Minibinder against a Prymnesiophyceae prolyl 4-hydroxylase domain protein

The starting design is a 72-residue minibinder that lays one strand alongside a strand of its target, with a second strand and two helices adding contacts. The target is a prolyl 4-hydroxylase alpha subunit Fe(2+) 2OG dioxygenase domain-containing protein from Prymnesiophyceae, possibly just one domain of it.

Target sequence: FGPATRTLFRELRSARFVRFLEDLSGVSGLFPDPAYQGSGVHITSDGGYLNVHADFNARHLQPVMHRRVNMFIYLTPGWQEEYGGHLELWNRRMDKCEQRILPSYGRFVVFRSDSFSYHGHPLPMRLPPNVMRRSIAFYYYTKTRPRRECLDAKCKLHSTLFQ

Starting design: MKKPSEMTLKELIEYFKKYQEEYKDKHVQFLLIFDFIDNELEVNKLIIFDDDGDVLEIGQIELEELKEYLKK

Structure prediction before any mutation:
């Protein structure tokens, strides 16, 4: 990444930007992934897909951190509609795809994560030779989660809910 | 009442907060999309939809409005 991109990533971790996300999401106590433990680079080849699912916990570090805001950043130049790979956001009932978002180069997509925030790119892609869907997943967490969003009594279950 | 396309960023955030409080028994989602092109932020879009999947509001966020909001 270039200098401007590095500056942007520092801003995305800044207290100012986190406060903006808190205001926008209605989620208090957000913090960025402290060691990039749940965040990472994703590369998917021709014919690839990811079924619709909901993610909201990460327990790879102590204490438990709850995923409350997702950010996906798309990095493949020249992405075309016919390639597919659209990020899909589905309704709570899983009977309607509400949003389809082309993973265009340089696009950032931010949305609230909870047990009903279903998303994925479920349709197999059709990519030209040597083209891959490249993205970064970056997460914002809280130390607690509202009781109504917990899968268990202790609100500690790590979850990926596939539908 | 203003259409979301006529709202400032501050107005959109306040509108979304009110909606979430009024309809607290519904799952309400926000979707923010922005593009970083040629070392600058371009095209900002905010979509709000409920747990039945109905799109409630669609707004646009101008870069200068976001910059102003972040100065607070």
């Amino acid at each position: 990444f270039g200098p401007a991109t590095r500056t942007l990533f520092r801003e995305l971790r800044s207290a100012r930007f986190v406060r903006f996300l808190e205001d926008l999401s209605g989620v208090s106590g957000l913090f960025p992934d402290p060691a990039y433990q749940g965040s990472g680079v994703h590369i998917t080849s021709d014919g690839g897909y990811l079924n619709v699912h909901a993610d909201f916990n990460a327990r790879h570090l102590q204490p438990v951190m709850h995923r409350r805001v997702n950010m996906f950043i798309y990095l493949t130049p020249g992405w075309q509609e016919e390639y597919g790979g659209h990020l899909e956001l589905w309704n709570r009932r899983m009977d309607k795809c509400e949003q389809r978002i082309l993973p265009s180069y340089g696009r950032f997509v931010v949305f609230r994560s909870d047990s009903f925030s279903y998303h994925g790119h479920p349709l197999p892609m059709r990519l030209p030779p040597n083209v891959m869907r490249r993205s970064i997943a970056f997460y914002y967490y809280t130390k607690t989660r509202p009781r109504r969003e917990c899968l268990d009594a202790k609100c500690k279950l790590h979850s990926t809910l596939f539908q | 009442m203003k259409k979301p396309s006529e709202m400032t960023l501050k107005e959109l955030i306040e509108y979304f907060k009110k909606y979430q409080e009024e309809y607290k028994d519904k799952h309400v989602q926000f979707l923010l999309i922005f593009d970083f092109i040629d070392n600058e932020l371009e095209v900002n879009k905010l979509i709000i939809f409920d747990d039945d999947g109905d799109v409630l509001e669609i707004g646009q966020i101008e870069l200068e409005e976001l910059k102003e909001y972040l100065k607070k």

The binder's first strand forms backbone hydrogen bonds with target F108 and V110, while its helices cover target F17, F20 and L24. Its loops reach target R92, D114 and F116. All structures and effects here come from computational prediction, not measurement. Each candidate is built on and compared with the template, the best design so far. Substitutions are always in the binder, and target residues are labelled as such.

The first candidate is L66F, in the second helix, where leucine rests against target F20. In silico, affinity improves, and this becomes the template. The phenylalanine keeps target F20 and also reaches F17, so its ring probably fills this aromatic patch more completely.

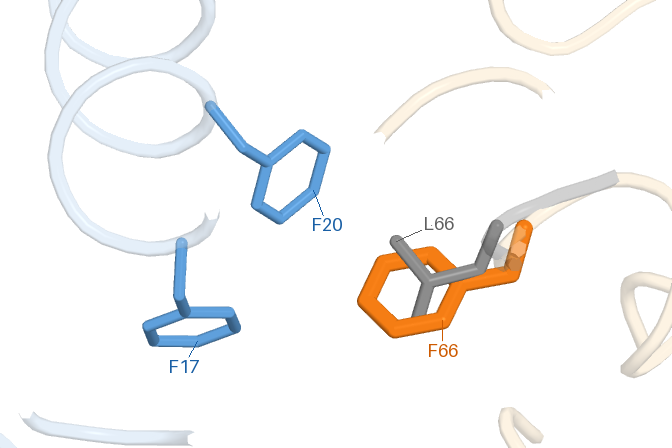
L66F beside target F17 and F20, with the old side chain gray, the new one orange and target residues blue. The close-ups each come from a single predicted structure, whose polar contacts are dashed; the text goes by what most predictions agree on, which may be fewer bonds.

The next candidate combines Q20R, F34L, D35E and D54E. Q20, in the first helix, hydrogen-bonds to target R112. On the first strand, F34 touches target M71 and F108, and D35 pairs with target R107. Loop residue D54 hydrogen-bonds to target Q99 but lies near the like-charged E98. The set boosts predicted affinity and is carried forward. R20 bonds to the backbone of target L24, L34 contacts target F17 and F108, E35 keeps the salt bridge, and E54 only grazes its neighbours. Binder L41 also gains target L8 and F108. Better hydrophobic fit and less repulsion are both plausible, but no single substitution can be credited.

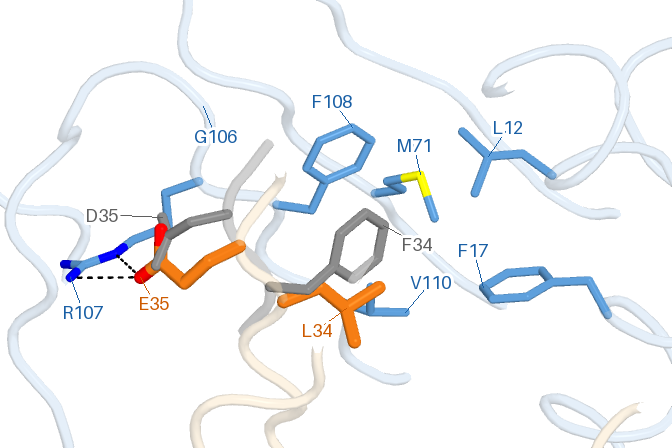
F34L and D35E near target F17, M71, R107 and F108.

Q29M replaces a first-strand glutamine that hydrogen-bonds to target S117 and the backbone of target R112. The variant is predicted to be a far worse binder. Methionine touches target S117 but makes neither bond. Its size is similar, so the missing amide is the likely cause.

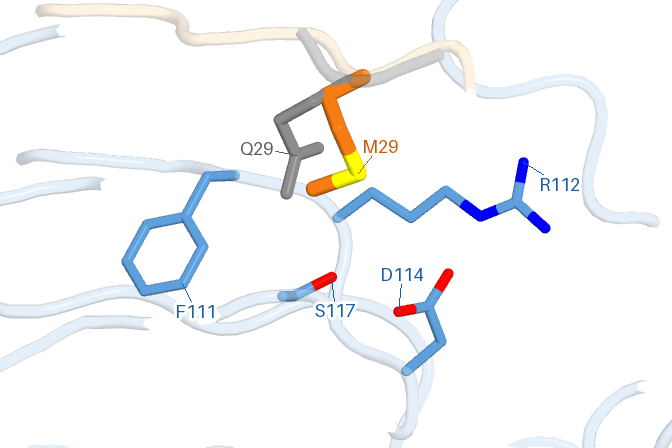
Q29M among target F111, R112, D114 and S117.

L46V shortens a second-strand leucine lying against target L24. Per the model, it probably leaves recognition intact, and the template is unchanged. Valine scarcely reaches target L24, suggesting that this contact contributes little.

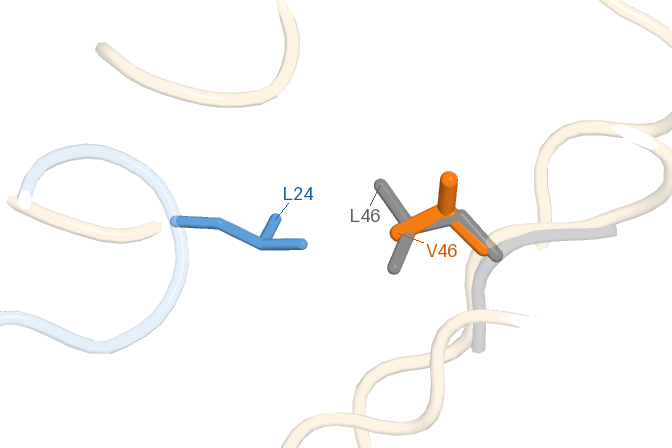
L46V next to target L24.

R20I and L34F alter the arginine bonded to the backbone of target L24 and the leucine touching target F17 and F108. The pair is expected to weaken binding. Isoleucine cannot make the side-chain hydrogen bond. F34 contacts target F108 and V110 but not F17, and binder L41 loses target L8 and F108. Either substitution could be responsible.

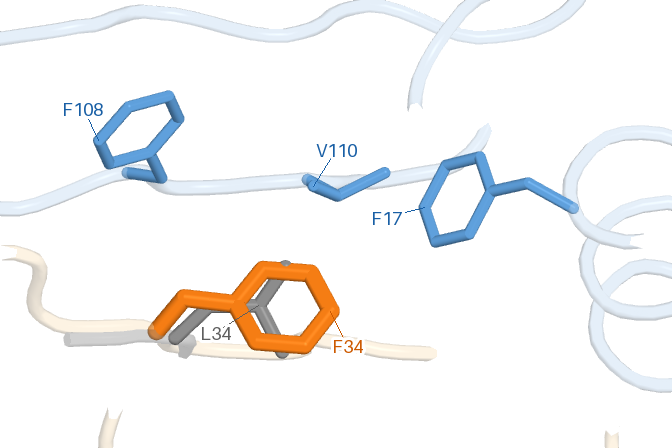
L34F with target F17, F108 and V110.

R20N comes with H27V, which replaces a loop histidine that touches target R92 and F116 and hydrogen-bonds to target D114. Computed affinity declines sharply. N20 preserves the arginine's bond to target L24, while V27 keeps the histidine's packing but loses the bond to target D114. Binder D25 also loses its backbone bond to target R92. This points toward the histidine, though the two effects are not separated.

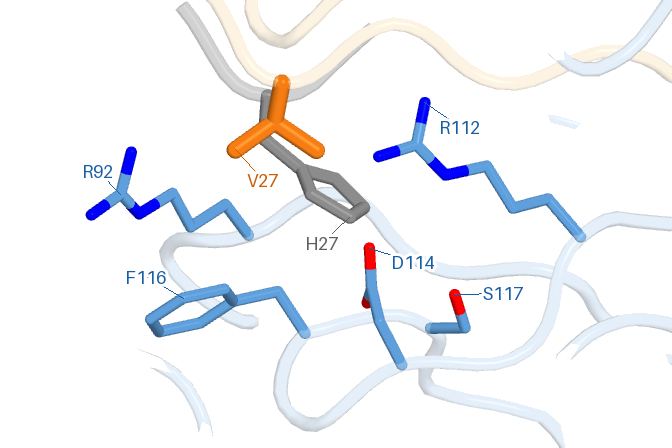
H27V near target R92, D114 and F116.

L32K and N39Q change a first-strand leucine nestled against target F20, L24 and V110, and a loop asparagine at the far end of that strand, which touches target A4 in the starting design. Together they severely compromise predicted affinity. The model cannot place this binder reliably, so its contacts are unknown. A charge in a hydrophobic site is the likeliest cause, but N39Q cannot be excluded.

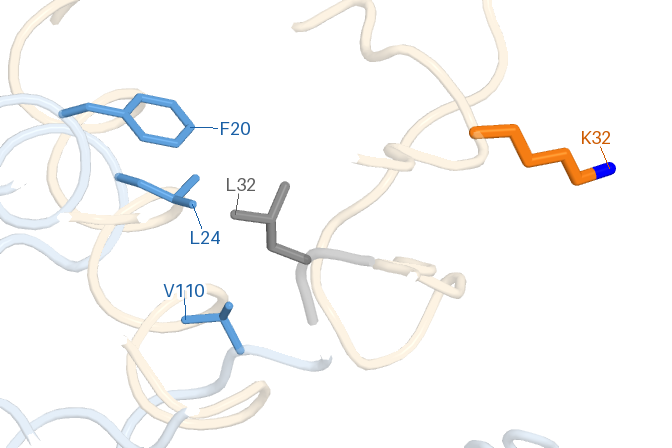
L32K, overlaid on the template's pose, with target F20, L24 and V110.

D51Q alters a loop aspartate that forms a salt bridge with target R92 and a backbone hydrogen bond with target R93. The prediction marks it as a much poorer binder. Glutamine only brushes the target, and the bond from binder D25 to target R92 disappears too. The negative charge probably helps hold this target loop against the binder.

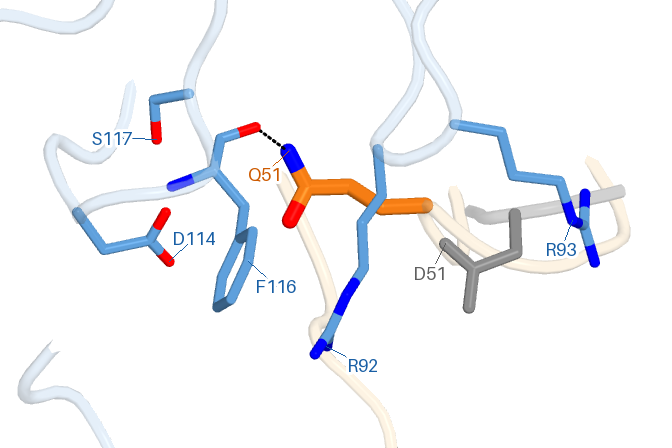
D51Q near target R92, R93 and F116.

Y23H, in a loop, and N44K, on the second strand, replace residues with no lasting target contact. Per the model, they probably enhance recognition, and both join the template. Neither new residue settles against the target. Elsewhere, binder L41 gains target F17, I33 loses target I101, and E35 loses its salt bridge to target R107. The contacts do not explain the gain.

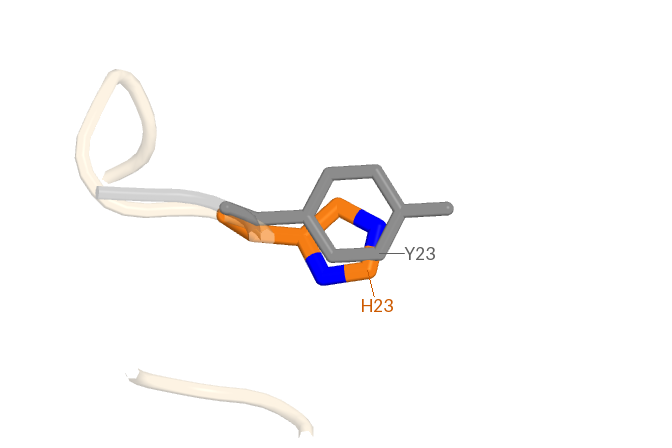
Y23H, with no target residue close enough to draw.

L41H changes a second-strand leucine that touches target E11, L12 and F17. It is expected to weaken binding. Histidine hydrogen-bonds to target E11 and contacts F108, but gives up L12 and F17, and binder F66 also loses target F17. The new bond apparently does not repay the lost hydrophobic packing.

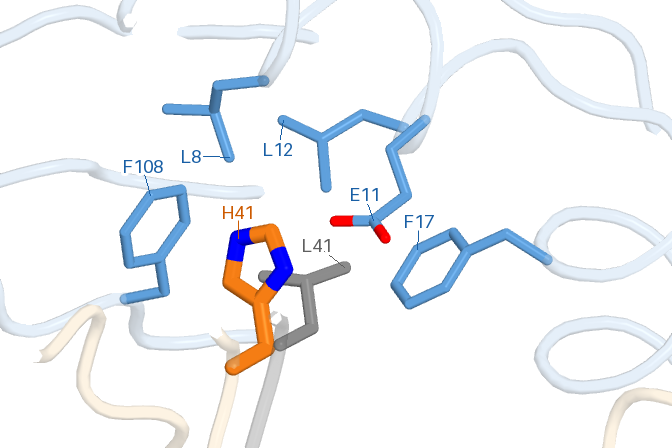
L41H among target E11, L12, F17 and F108.

L9M and D25I change a first-helix leucine against target F20 and a loop aspartate whose backbone bonds to target R92. In silico, affinity falls below the template's. Both contacts survive, although binder I13 moves from target F20 to L24 and L41 loses target L12. Removing an acid near target R92 might matter, but the contacts give no clear answer.

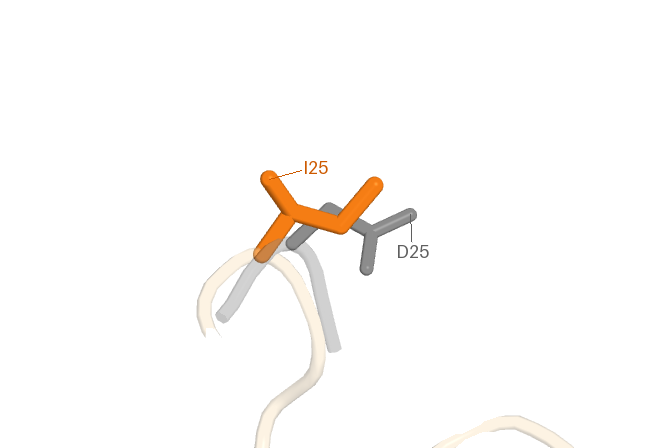
D25I, with no target residue within drawing range.

L31A trims a first-strand leucine that contacts target L89, Q99 and I101. The substitution spares predicted affinity and is not carried forward. Alanine hardly reaches the target, while binder I33 regains target I101. That neighbour may compensate, or the leucine may matter less than its contacts suggest.

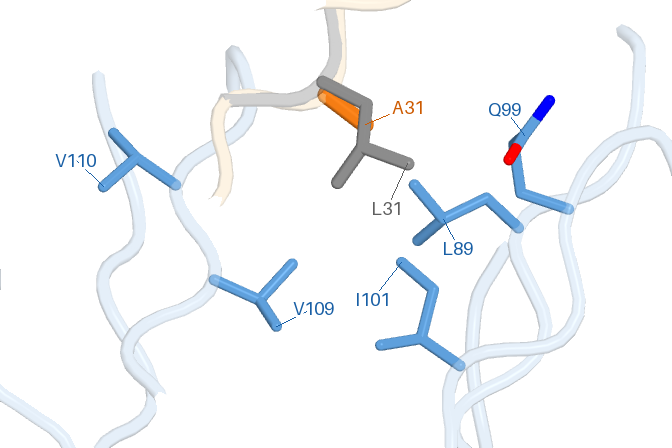
L31A facing target L89, Q99 and I101.

F66W enlarges the ring that spans target F17 and F20. The model rates it a probably worse binder. Tryptophan holds only target F17, and binder I13 also loses target F20. Since phenylalanine does better than both leucine and tryptophan, the site seems to suit a ring of moderate size.

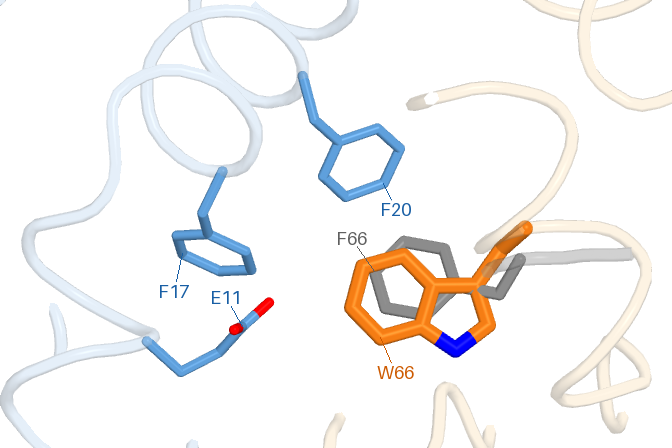
F66W beside target E11, F17 and F20.

K26Y and N39H replace two loop residues, a lysine skimming target R92 and an asparagine that now touches target T7. Per the model, recognition is probably unaffected, and the template stays. Y26 remains marginal, and H39 touches target A4 instead of T7. Both positions appear peripheral.

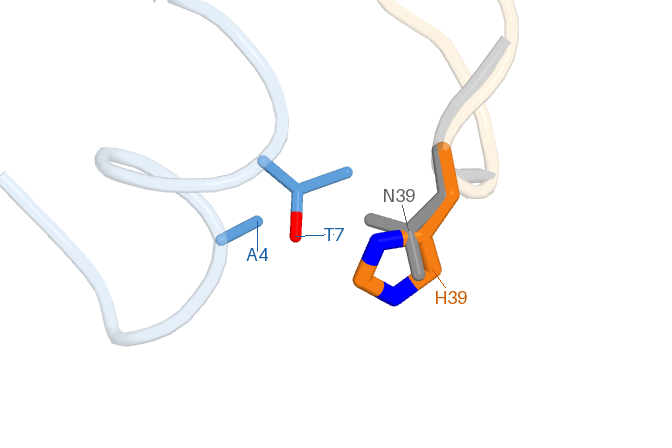
N39H near target A4 and T7.

Another candidate carries I33T, E35R, E54R and L70V. I33 lies against target R107, E35 grazes target G106 and F108, E54 grazes target E98 and Q99, and L70, in the second helix, contacts target R16 and F20. The combination is expected to weaken binding. T33 loses target R107, and R35 bonds to the backbone of target Y105 but brings its positive charge close to R107. R54 stays marginal, and V70 keeps the leucine's partners. Repulsion and lost packing are plausible causes, though neither is isolated.

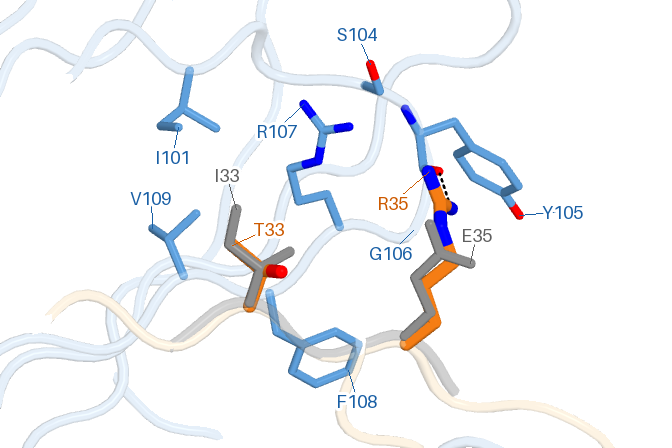
E35R and I33T near target Y105, G106, R107 and F108.

F16L, R20K, L32S and Y69R are tried together. F16, in the first helix, and R20 both engage target L24, L32 touches target F20, L24 and V110, and Y69, in the second helix, contacts target F20 and hydrogen-bonds to target D23. Computed affinity drops steeply. The binder shifts position, L16 nearly loses target L24, and S32 loses target F20 while keeping its backbone bond to V110. K20 bonds to the backbone of target G26 near the like-charged R112, and R69 pairs with target E11 but sits close to R16. Thinner hydrophobic cover and charge repulsion may both contribute.

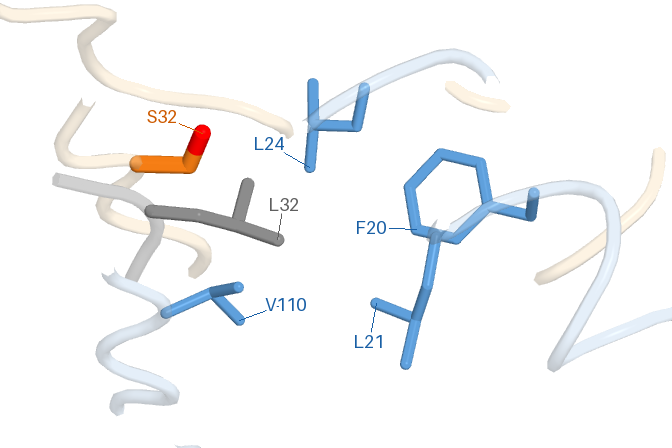
L32S with target F20, L21, L24 and V110.

The best design overall is the template established by Y23H and N44K, which also carries L66F, Q20R, F34L, D35E and D54E. It is predicted to bind far better than the start, and its interface is modelled with confidence.

Final design: MKKPSEMTLKELIEYFKKYREEHKDKHVQFLLILEFIDNELEVKKLIIFDDDGEVLEIGQIELEEFKEYLKK

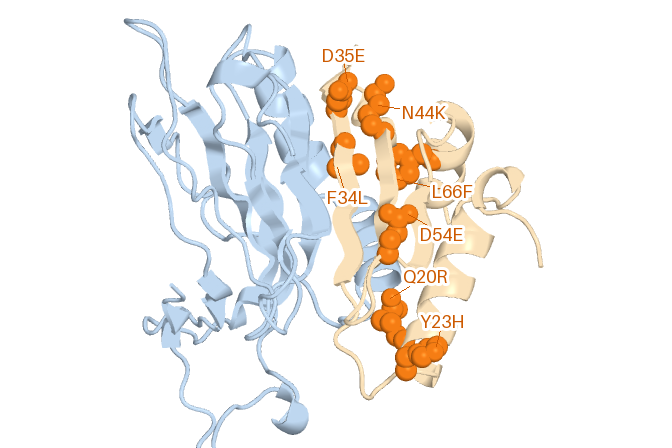
The final complex, with the target pale blue, the binder pale orange and side chains that differ from the start as orange spheres.

The predictions favor a binder that pairs its strand with target F108 and V110 and covers the hydrophobic surface around target F17, F20 and L24. Binder position 66 does best with phenylalanine, and position 41 prefers leucine to histidine. Leucine at 32 and 34 also looks favorable, although those positions change only alongside others. Binder F30, F36 and F49 contact the target broadly but are untested.

The clearest polar needs are glutamine at binder position 29, for target R112 and S117, and aspartate at 51, for target R92. Histidine at 27 and arginine at 20 are worth keeping on less direct evidence. Binder positions 31 and 46 tolerate smaller side chains, and 26 and 39 appear permissive. The predictions argue against stripping the polar anchors or oversizing position 66 and, more tentatively, against polar residues at 32 or new positive charges beside target R16 and R107.